Interviewer: A phenylalanine beside a glycine, on a helix next to a sheet, marks this site on a pyridoxamine 5'-phosphate oxidase family protein from Weissella.

The target is: MANFNEYVAAAGQLLVMATAVDNQPSTRIMGFAQSTEAPNKWYLVTDPASAKVAELDANSKVAFNTMMGEGGRRISSNKGTLVRSEKTWADVKHYFEENKGFMAGHPTPEQEIILELTFPSALLASFVEAPEVINF

The starting 86-residue minibinder is: MRRKLKMKFRFLNENNEPMEVEVTLYLDDEGAIIELTHKGKKKTITTKSKVFKELKTDEELMDAALWIVIKKYGANGDIEAEIIES

The predicted pose of the binder on its target:
Amino acid sequence: MANFNEYVAAAGQLLVMATAVDNQPSTRIMGFAQSTEAPNKWYLVTDPASAKVAELDANSKVAFNTMMGEGGRRISSNKGTLVRSEKTWADVKHYFEENKGFMAGHPTPEQEIILELTFPSALLASFVEAPEVINF
Amino acid sequence: MRRKLKMKFRFLNENNEPMEVEVTLYLDDEGAIIELTHKGKKKTITTKSKVFKELKTDEELMDAALWIVIKKYGANGDIEAEIIES
């Protein structure tokens, strides 16, 4: 079995997030971090006023694909759930603070909200080994 | 002010609308001033975040600006970027 955490480390900290409201899909690039609570529980940070937050309140079903890393390694799922977290920036900042790009893009992260992404299964794909579906 | 870099980004937002955004970073020992210009409208963000002291190269500044654009405008798909003043 491929090491899921090796793929997370290879993927970096950007993904394409797909949402859908009223049969209209939308995508955008977002930053993420894997939690220590579960391998398939990831945190994202976003502006509470953004249109995507209202869309998620209407439909929490999402799909995502991480960017490619070493060996073409990436993670995807079309069974994701993305919801507002009860956690604050203070609770999650240790997952993000070593990422200079993230920190530059979020200069006032304490004014933002935390999203939780969970998924029951994911596809691990690369150029160097056979793809594998992981169930959590 | 220790450093200034002006960049231009072209991309589609999450509504499939074309965006052209200029990002100017003014960096000093105290943090950064971030100027964002879109359709002639300027927005300025001032921050004391220490991360900006650690950005040295054009590549690092471009990467920081990329994250700012992604976060601020919901960038989607391919993002074209160029330095227009350094």
């Amino acid at each position: 079995m491929a090491n899921f955490n090796e793929y997370v480390a290879a993927a970096g900290q950007l993904l394409v997030m797909a949402t859908a409201v009223d049969n209209q899909p939308s995508t955008r690039i977002m930053g993420f971090a894997q939690s220590t609570e579960a391998p398939n529980k990831w945190y994202l940070v976003t502006d509470p006023a953004s249109a995507k937050v209202a869309e998620l309140d209407a439909n929490s079903k999402v799909a995502f694909n991480t960017m490619m890393g070493e060996g073409g390694r990436r993670i995807s799922s079309n069974k994701g759930t993305l919801v507002r977290s009860e956690k604050t920036w203070a609770d999650v900042k240790h997952y993000f603070e070593e990422n200079k790009g993230f920190m530059a893009g979020h200069p006032t992260p304490e004014q933002e909200i935390i999203l939780e992404l969970t998924f029951p299964s994911a596809l691990l794909a690369s150029f160097v080994e056979a793809p594998e579906v992981i169930n959590f | 002010m220790r450093r200034k870099l002006k960049m231009k980004f072209r991309f589609l937002n999450e509504n499939n609308e074309p965006m052209e955004v200029e990002v100017t970073l003014y960096l000093d020992d105290e943090g950064a001033i971030i100027e964002l210009t879109h359709k002639g409208k300027k927005k300025t963000i001032t921050t004391k975040s220490k991360v900006f002291k650690e950005l040295k190269t054009d590549e690092e500044l471009m990467d920081a600006a990329l994250w700012i654009v992604i976060k601020k405008y919901g960038a989607n798909g391919d993002i074209e970027a160029e330095i227009i003043e350094s």

How are its mutants judged?

Designer: Each is compared with the parent, the best design so far. All structures and outcomes come from computation, not from experiment.

Interviewer: Take aspartate 28 to tyrosine, aspartate 58 to asparagine, lysine 71 to proline and alanine 81 to proline. Which is predicted to bind more tightly, mutant or parent?

Designer: The parent, by a wide predicted margin. Of these positions, only Lys71 steadily contacts the target, lying against its His106 and forming a salt bridge with its Glu112. Proline loses most of that and probably distorts the binder's second helix, though the other mutations could also harm the fold.

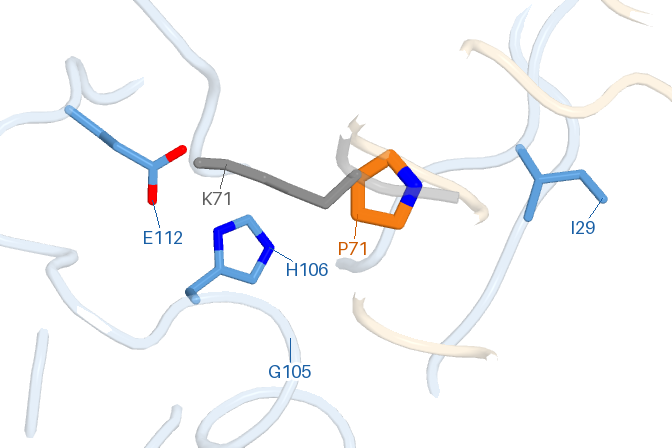
Lysine 71 to proline, old side chain gray and new orange, with target Gly105, His106 and Glu112 in blue. Each close-up shows one of several predicted models, with close polar atoms joined by dashes; some don't hold up in repeat predictions, and the text doesn't count them.

Interviewer: Does the modelled binder hold tighter with glutamate 54 to tyrosine, tryptophan 67 to tyrosine, lysine 71 to aspartate and alanine 75 to asparagine?

Designer: Seemingly not; its computed grip loosens greatly. Asp71 puts negative charge near target Glu112, and position 75 loses its backbone hydrogen bond to target Ile29. Either could contribute.

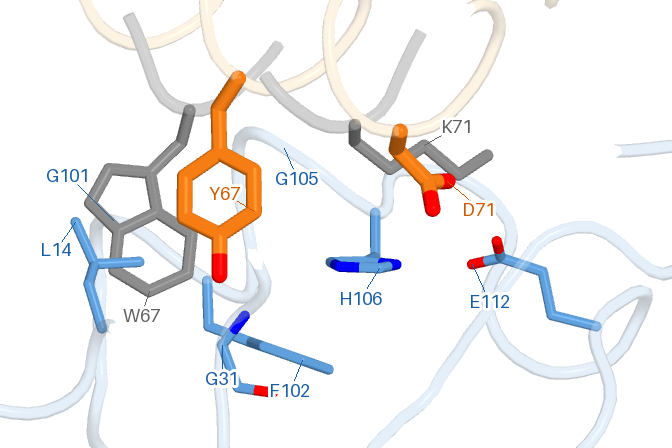
Tryptophan 67 to tyrosine and lysine 71 to aspartate, with target Leu14, Phe102 and Glu112.

Interviewer: What would you anticipate from aspartate 63 to lysine?

Designer: Essentially no predicted change. Aspartate only grazes target Gly101 and lysine finds no lasting partner, so charge seems unimportant here. The parent stays.

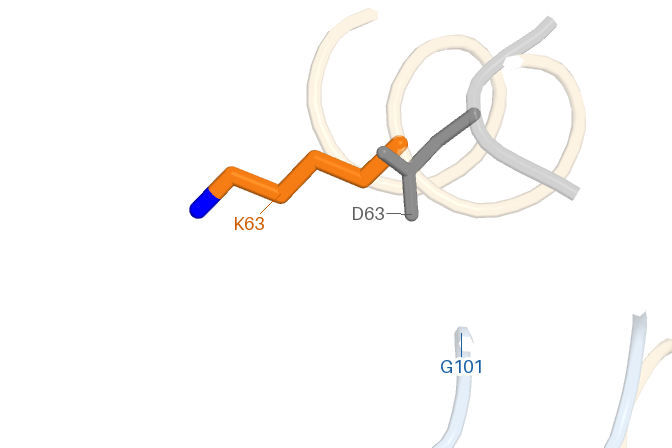
Aspartate 63 to lysine, with target Gly101.

Interviewer: Is computed affinity lost with tryptophan 67 to tyrosine, isoleucine 70 to methionine, glycine 74 to glutamate and glycine 77 to isoleucine?

Designer: Yes, predicted affinity falls steeply, although Glu74 pairs with target Lys52 and Ile77 reaches target Val16. The smaller ring at 67 no longer rests on target Gly31, and replacing the glycines might strain the binder's loop.

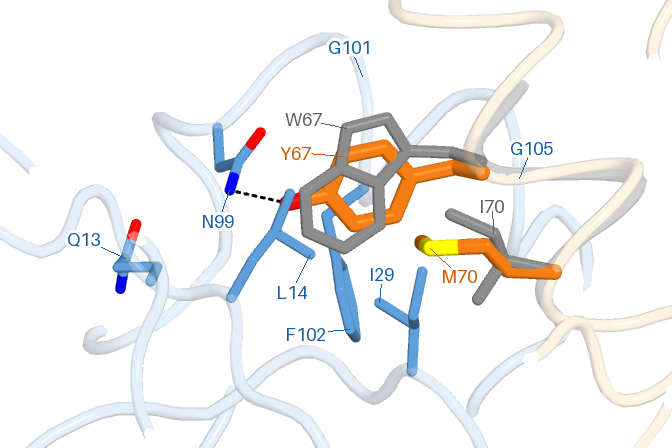
Tryptophan 67 to tyrosine and isoleucine 70 to methionine, with target Leu14, Ile29 and Phe102.

Interviewer: Is valine 51 to alanine expected to reduce binding?

Designer: No, predicted binding increases, and this becomes the parent. Alanine gives up target Lys100 but keeps Met103 and Ala104. Binder Ala64 now meets target Gly101 and Ala104, and binder Trp67 reaches target His106, so a smaller side chain may let the helices settle closer.

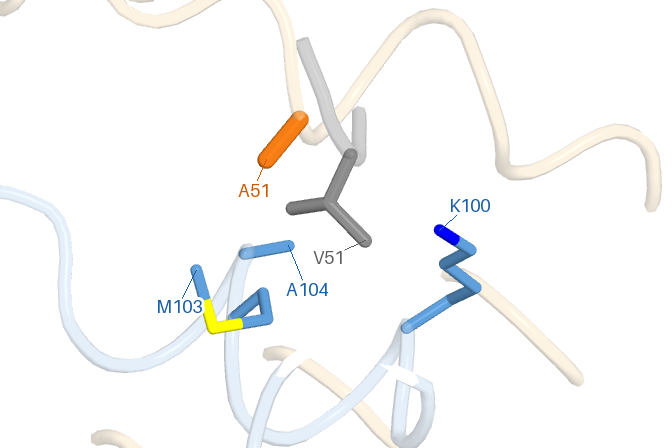
Valine 51 to alanine, with target Lys100, Met103 and Ala104.

Interviewer: Predict how tryptophan 67 to glutamine affects complex formation.

Designer: It is predicted to be strongly disfavoured, with no reliable placement of the binder. Tryptophan spans the target's Gln13, Leu14, Gly31, Gly101, Phe102 and His106. Those glycines presumably leave room for a broad, flat ring that polar glutamine cannot replace.

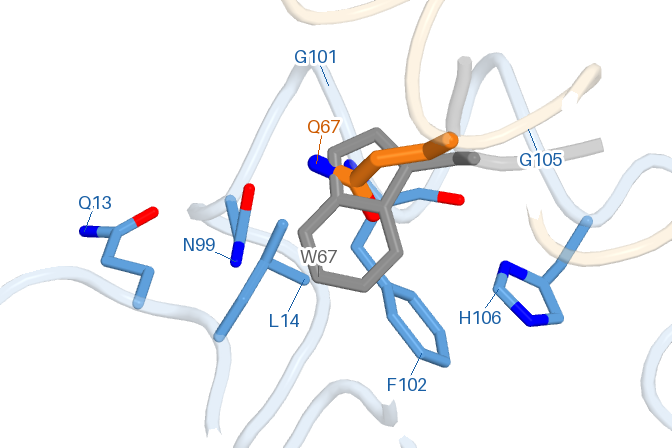
Tryptophan 67 to glutamine, with target Leu14, Gly101 and Phe102.

Interviewer: Which is predicted to bind more tightly, the parent or a mutant with glutamate 14 to aspartate, isoleucine 34 to valine, lysine 71 to leucine and alanine 75 to arginine?

Designer: The prediction favours the parent by far. Its Glu14 and Lys71 pair with target Arg28 and Glu112, and its Ile34 touches target Pro107. Shortening or neutralising them might cost those contacts, but the mutant's position is uncertain.

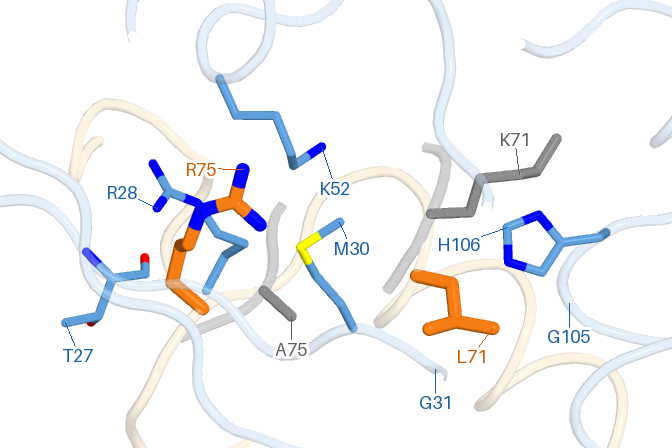
Lysine 71 to leucine and alanine 75 to arginine, with target Arg28, Met30 and His106.

Interviewer: Does the modelled grip tighten with isoleucine 45 to tryptophan, isoleucine 68 to threonine, isoleucine 70 to glutamine and alanine 75 to tryptophan?

Designer: Apparently not; it is computed to be much weaker, with no clear docking. Ile68 and Ile70 cover target Gly105 and Ile29 in the parent. Polar replacements may suit those surfaces poorly, and the tryptophans may crowd the interface.

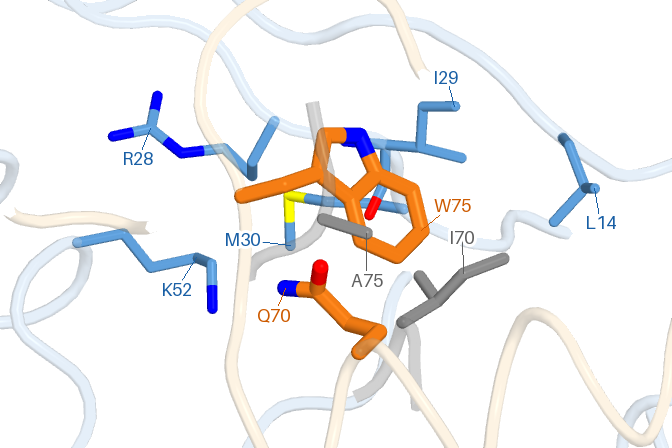
Alanine 75 to tryptophan and isoleucine 70 to glutamine, with target Leu14, Arg28 and Ile29.

Interviewer: What would you expect from glutamate 14 to lysine with isoleucine 34 to threonine?

Designer: A large predicted decline, leaving the arrangement unresolved. Lysine would bring positive charge to target Arg28 in place of a salt bridge, and threonine offers target Pro107 less nonpolar surface.

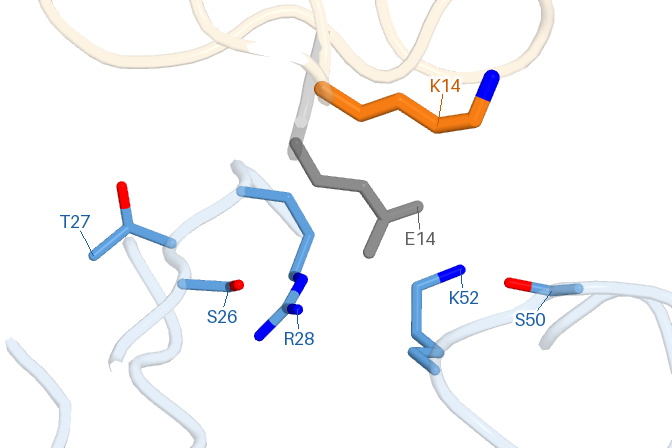
Glutamate 14 to lysine, with target Ser26, Arg28 and Lys52.

Interviewer: Are isoleucine 70 to leucine, lysine 71 to glutamate, alanine 75 to serine and isoleucine 79 to leucine expected to cost affinity?

Designer: Yes, a great deal in the prediction. Glu71 could repel target Glu112, the lysine's partner, but without a dependable structure the cause remains open.

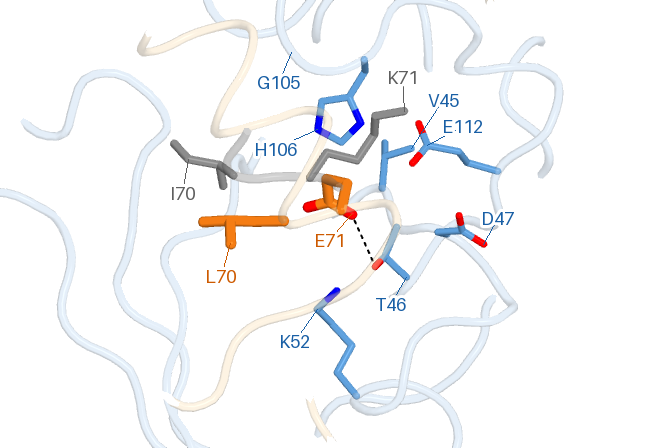
Lysine 71 to glutamate and isoleucine 70 to leucine, with target His106 and Glu112.

Interviewer: Does glutamate 14 to arginine alone reduce computed binding?

Designer: Yes, predicted binding drops sharply. The salt bridge to target Arg28 and a backbone hydrogen bond to target Ser26 disappear. Arginine now sits near arginine, which suggests repulsion.

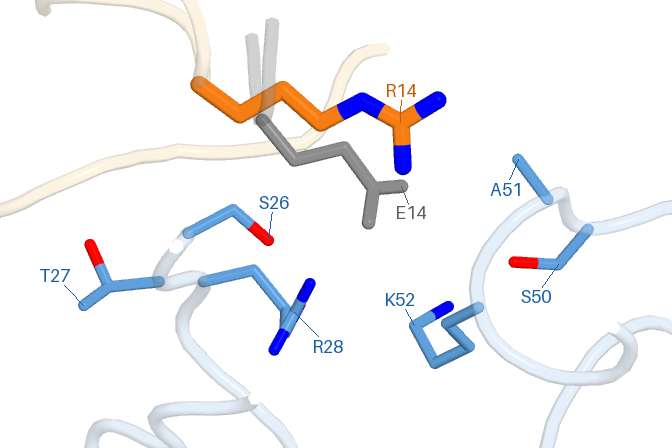
Glutamate 14 to arginine, with target Ser26, Arg28 and Lys52.

Interviewer: How does complex formation respond to alanine 51 to threonine, leucine 55 to lysine, aspartate 63 to lysine and alanine 64 to arginine?

Designer: It is predicted to be heavily disfavoured, and no convincing fit emerges. Ala64 lies against target Gly101 and Ala104, where arginine may lack room, while Lys55 would put a like charge beside target Lys100.

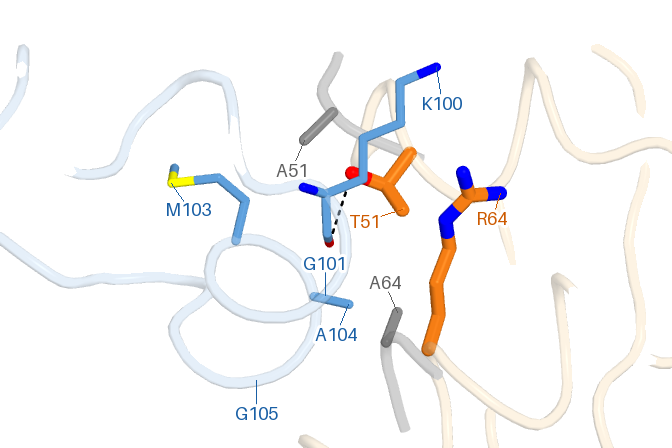
Alanine 64 to arginine and alanine 51 to threonine, with target Lys100, Gly101 and Ala104.

Interviewer: Compare alanine 51 to valine plus glycine 77 to tryptophan with the parent. Which is expected to bind more tightly?

Designer: The mutant is predicted to, and becomes the parent. Val51 regains target Lys100, which also pairs with binder Glu60, and Trp77 rests on target Thr27. Only Trp77 now differs from the start, so the advance over that design seems to come from filling space that glycine leaves empty.

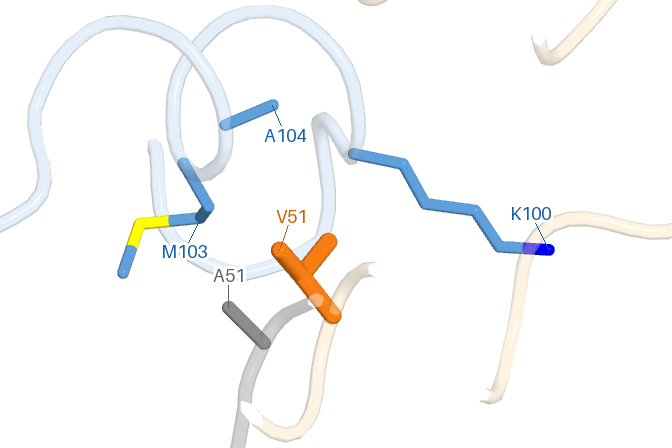
Alanine 51 to valine, with target Lys100, Met103 and Ala104.

Interviewer: Is the predicted hold firmer with glutamate 14 to leucine and isoleucine 68 to phenylalanine?

Designer: Seemingly not; the modelled hold is far weaker and the placement doubtful. Leucine cannot complement the charge of target Arg28, and phenylalanine may be too bulky where isoleucine meets target Ala104.

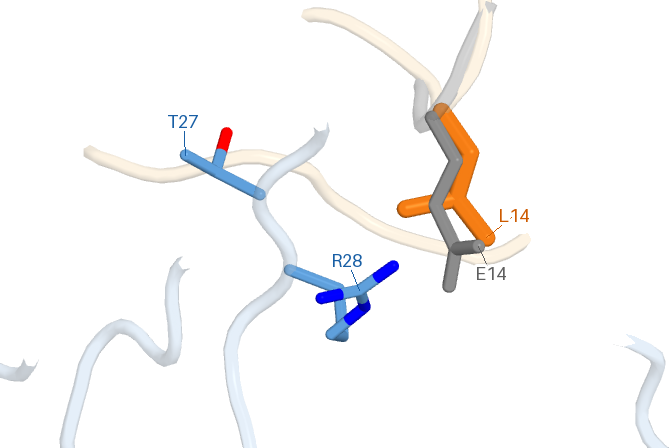
Glutamate 14 to leucine, overlaid on the parent's pose, with target Thr27 and Arg28.

Interviewer: What do you anticipate from glutamate 60 to arginine with asparagine 76 to histidine?

Designer: A steep predicted decline, without a trustworthy structure. Arginine could repel target Lys100, the glutamate's partner, and histidine could disturb the backbone hydrogen bond to target Thr27.

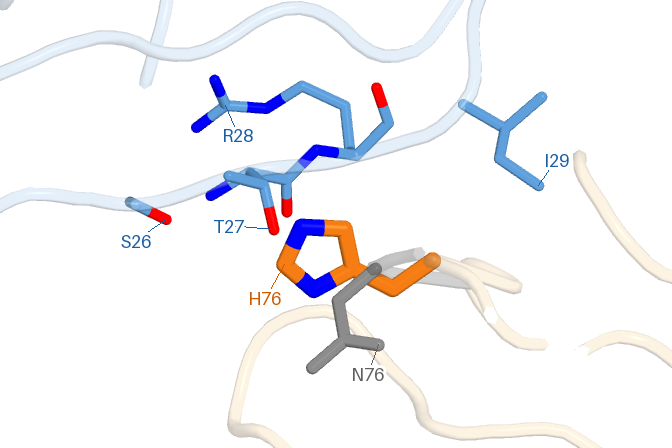
Asparagine 76 to histidine, overlaid on the parent's pose, with target Thr27, Arg28 and Ile29.

Interviewer: Is computed affinity lost with glutamate 14 to lysine, leucine 66 to threonine, tryptophan 67 to phenylalanine and lysine 71 to methionine?

Designer: Yes, the predicted loss is large, and the binder shifts. Phe67 keeps only target Gly101 from tryptophan's broad footprint, Lys14 leaves target Arg28, and the bridge to target Glu112 goes. Their shares cannot be separated.

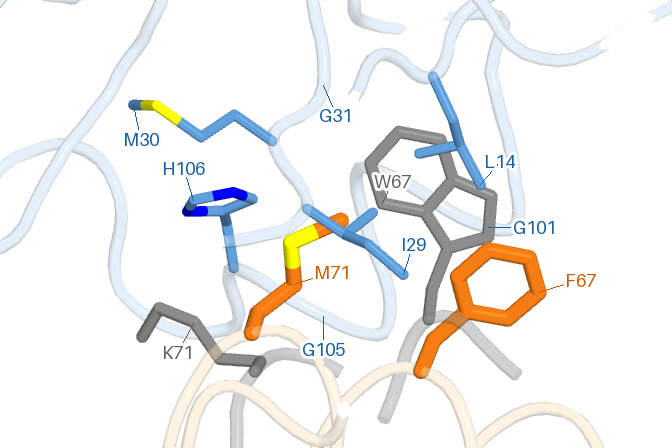
Tryptophan 67 to phenylalanine and lysine 71 to methionine, with target Met30, Gly101 and Gly105.

Interviewer: Are glutamate 54 to lysine, alanine 65 to glycine, lysine 71 to alanine and tryptophan 77 to proline expected to reduce binding?

Designer: No, predicted binding increases, and all four carry forward. Pro77 trades target Thr27 for nonpolar Val16 and Ile29, a plausible match for its ring. Binder Ile34 and Thr47 gain contact with target Pro107. Lys54 only brushes target Lys100, Gly65 has no steady contact, and Ala71 keeps target His106 without the Glu112 bridge. That bridge looks dispensable, though no single mutation can take the credit.

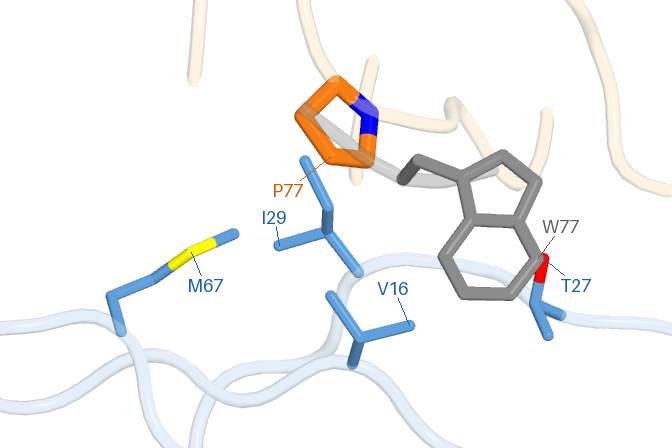
Tryptophan 77 to proline, with target Val16, Thr27 and Ile29.

Interviewer: Predict the effect of phenylalanine 52 to asparagine with leucine 55 to isoleucine.

Designer: Complex formation is predicted to be strongly disfavoured. Ile55 still meets target Lys100, but Asn52 loses target Ala104, and contacts with target Pro107 thin out. The missing aromatic ring is the likelier cause, though it is not changed alone.

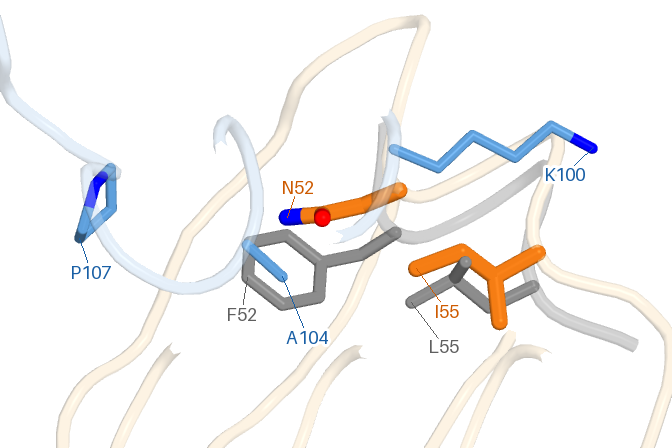
Phenylalanine 52 to asparagine and leucine 55 to isoleucine, with target Lys100, Ala104 and Pro107.

Interviewer: And glutamate 60 to proline: is mutant or parent expected to bind more tightly?

Designer: Neither; they are predicted to be about equivalent, so the parent stays. The salt bridge to target Lys100 vanishes while binder Lys54 moves against that residue. The bridge may add little, or the new contact may compensate.

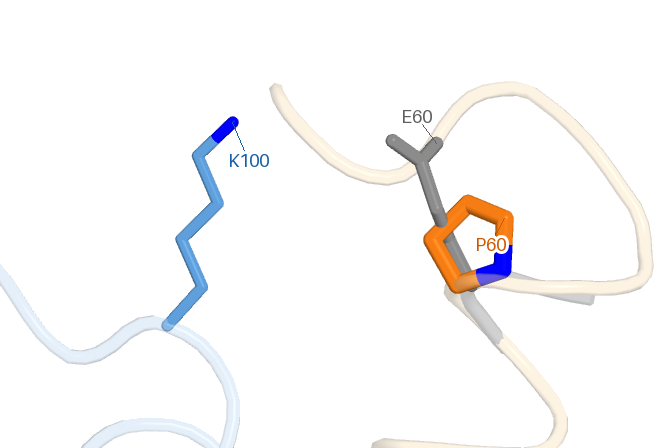
Glutamate 60 to proline, with target Lys100.

Interviewer: Which design comes out best?

Designer: The one carrying Lys54, Gly65, Ala71 and Pro77. It is predicted to bind far better than the start, with a confidently modelled interface.

Its sequence is: MRRKLKMKFRFLNENNEPMEVEVTLYLDDEGAIIELTHKGKKKTITTKSKVFKKLKTDEELMDAGLWIVIAKYGANPDIEAEIIES

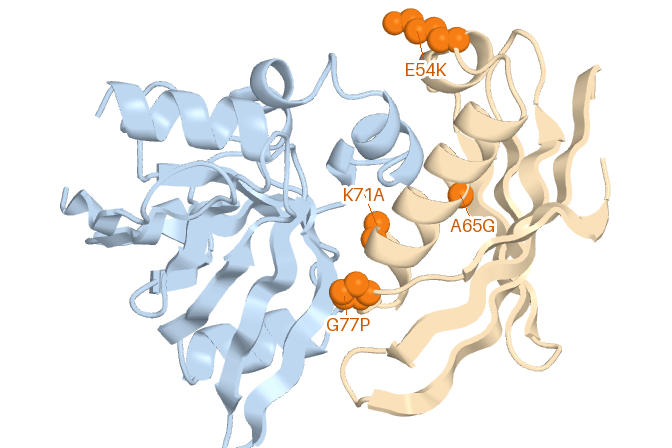
The final complex, target pale blue and binder pale orange, with side chains that differ from the start as orange spheres.

Interviewer: What does this target want from a binder?

Designer: The predictions favour tryptophan at 67, spread across target Leu14, Gly31, Gly101 and Phe102, and glutamate at 14 facing target Arg28. Single mutations support those choices most directly.

Around them, the models favour nonpolar packing: binder Val51, Phe52, Leu55 and Ile68 along the target helix from Lys100 to Gly105, binder Ile34, Ile45 and Thr47 around target Pro107, and binder Ile70 and Pro77 over the target's Val16 and Ile29 patch. Binder Ala75 and Asn76 add hydrogen bonds to the target strand at Ile29 and Thr27, and alanine suffices at 71.

They argue against positive charge at 14 and a smaller or polar residue at 67. More tentatively, because the evidence comes from combined mutations, they discourage acids or proline at 71, bulk at 64 or 75, and polar residues at 52, 68 or 70.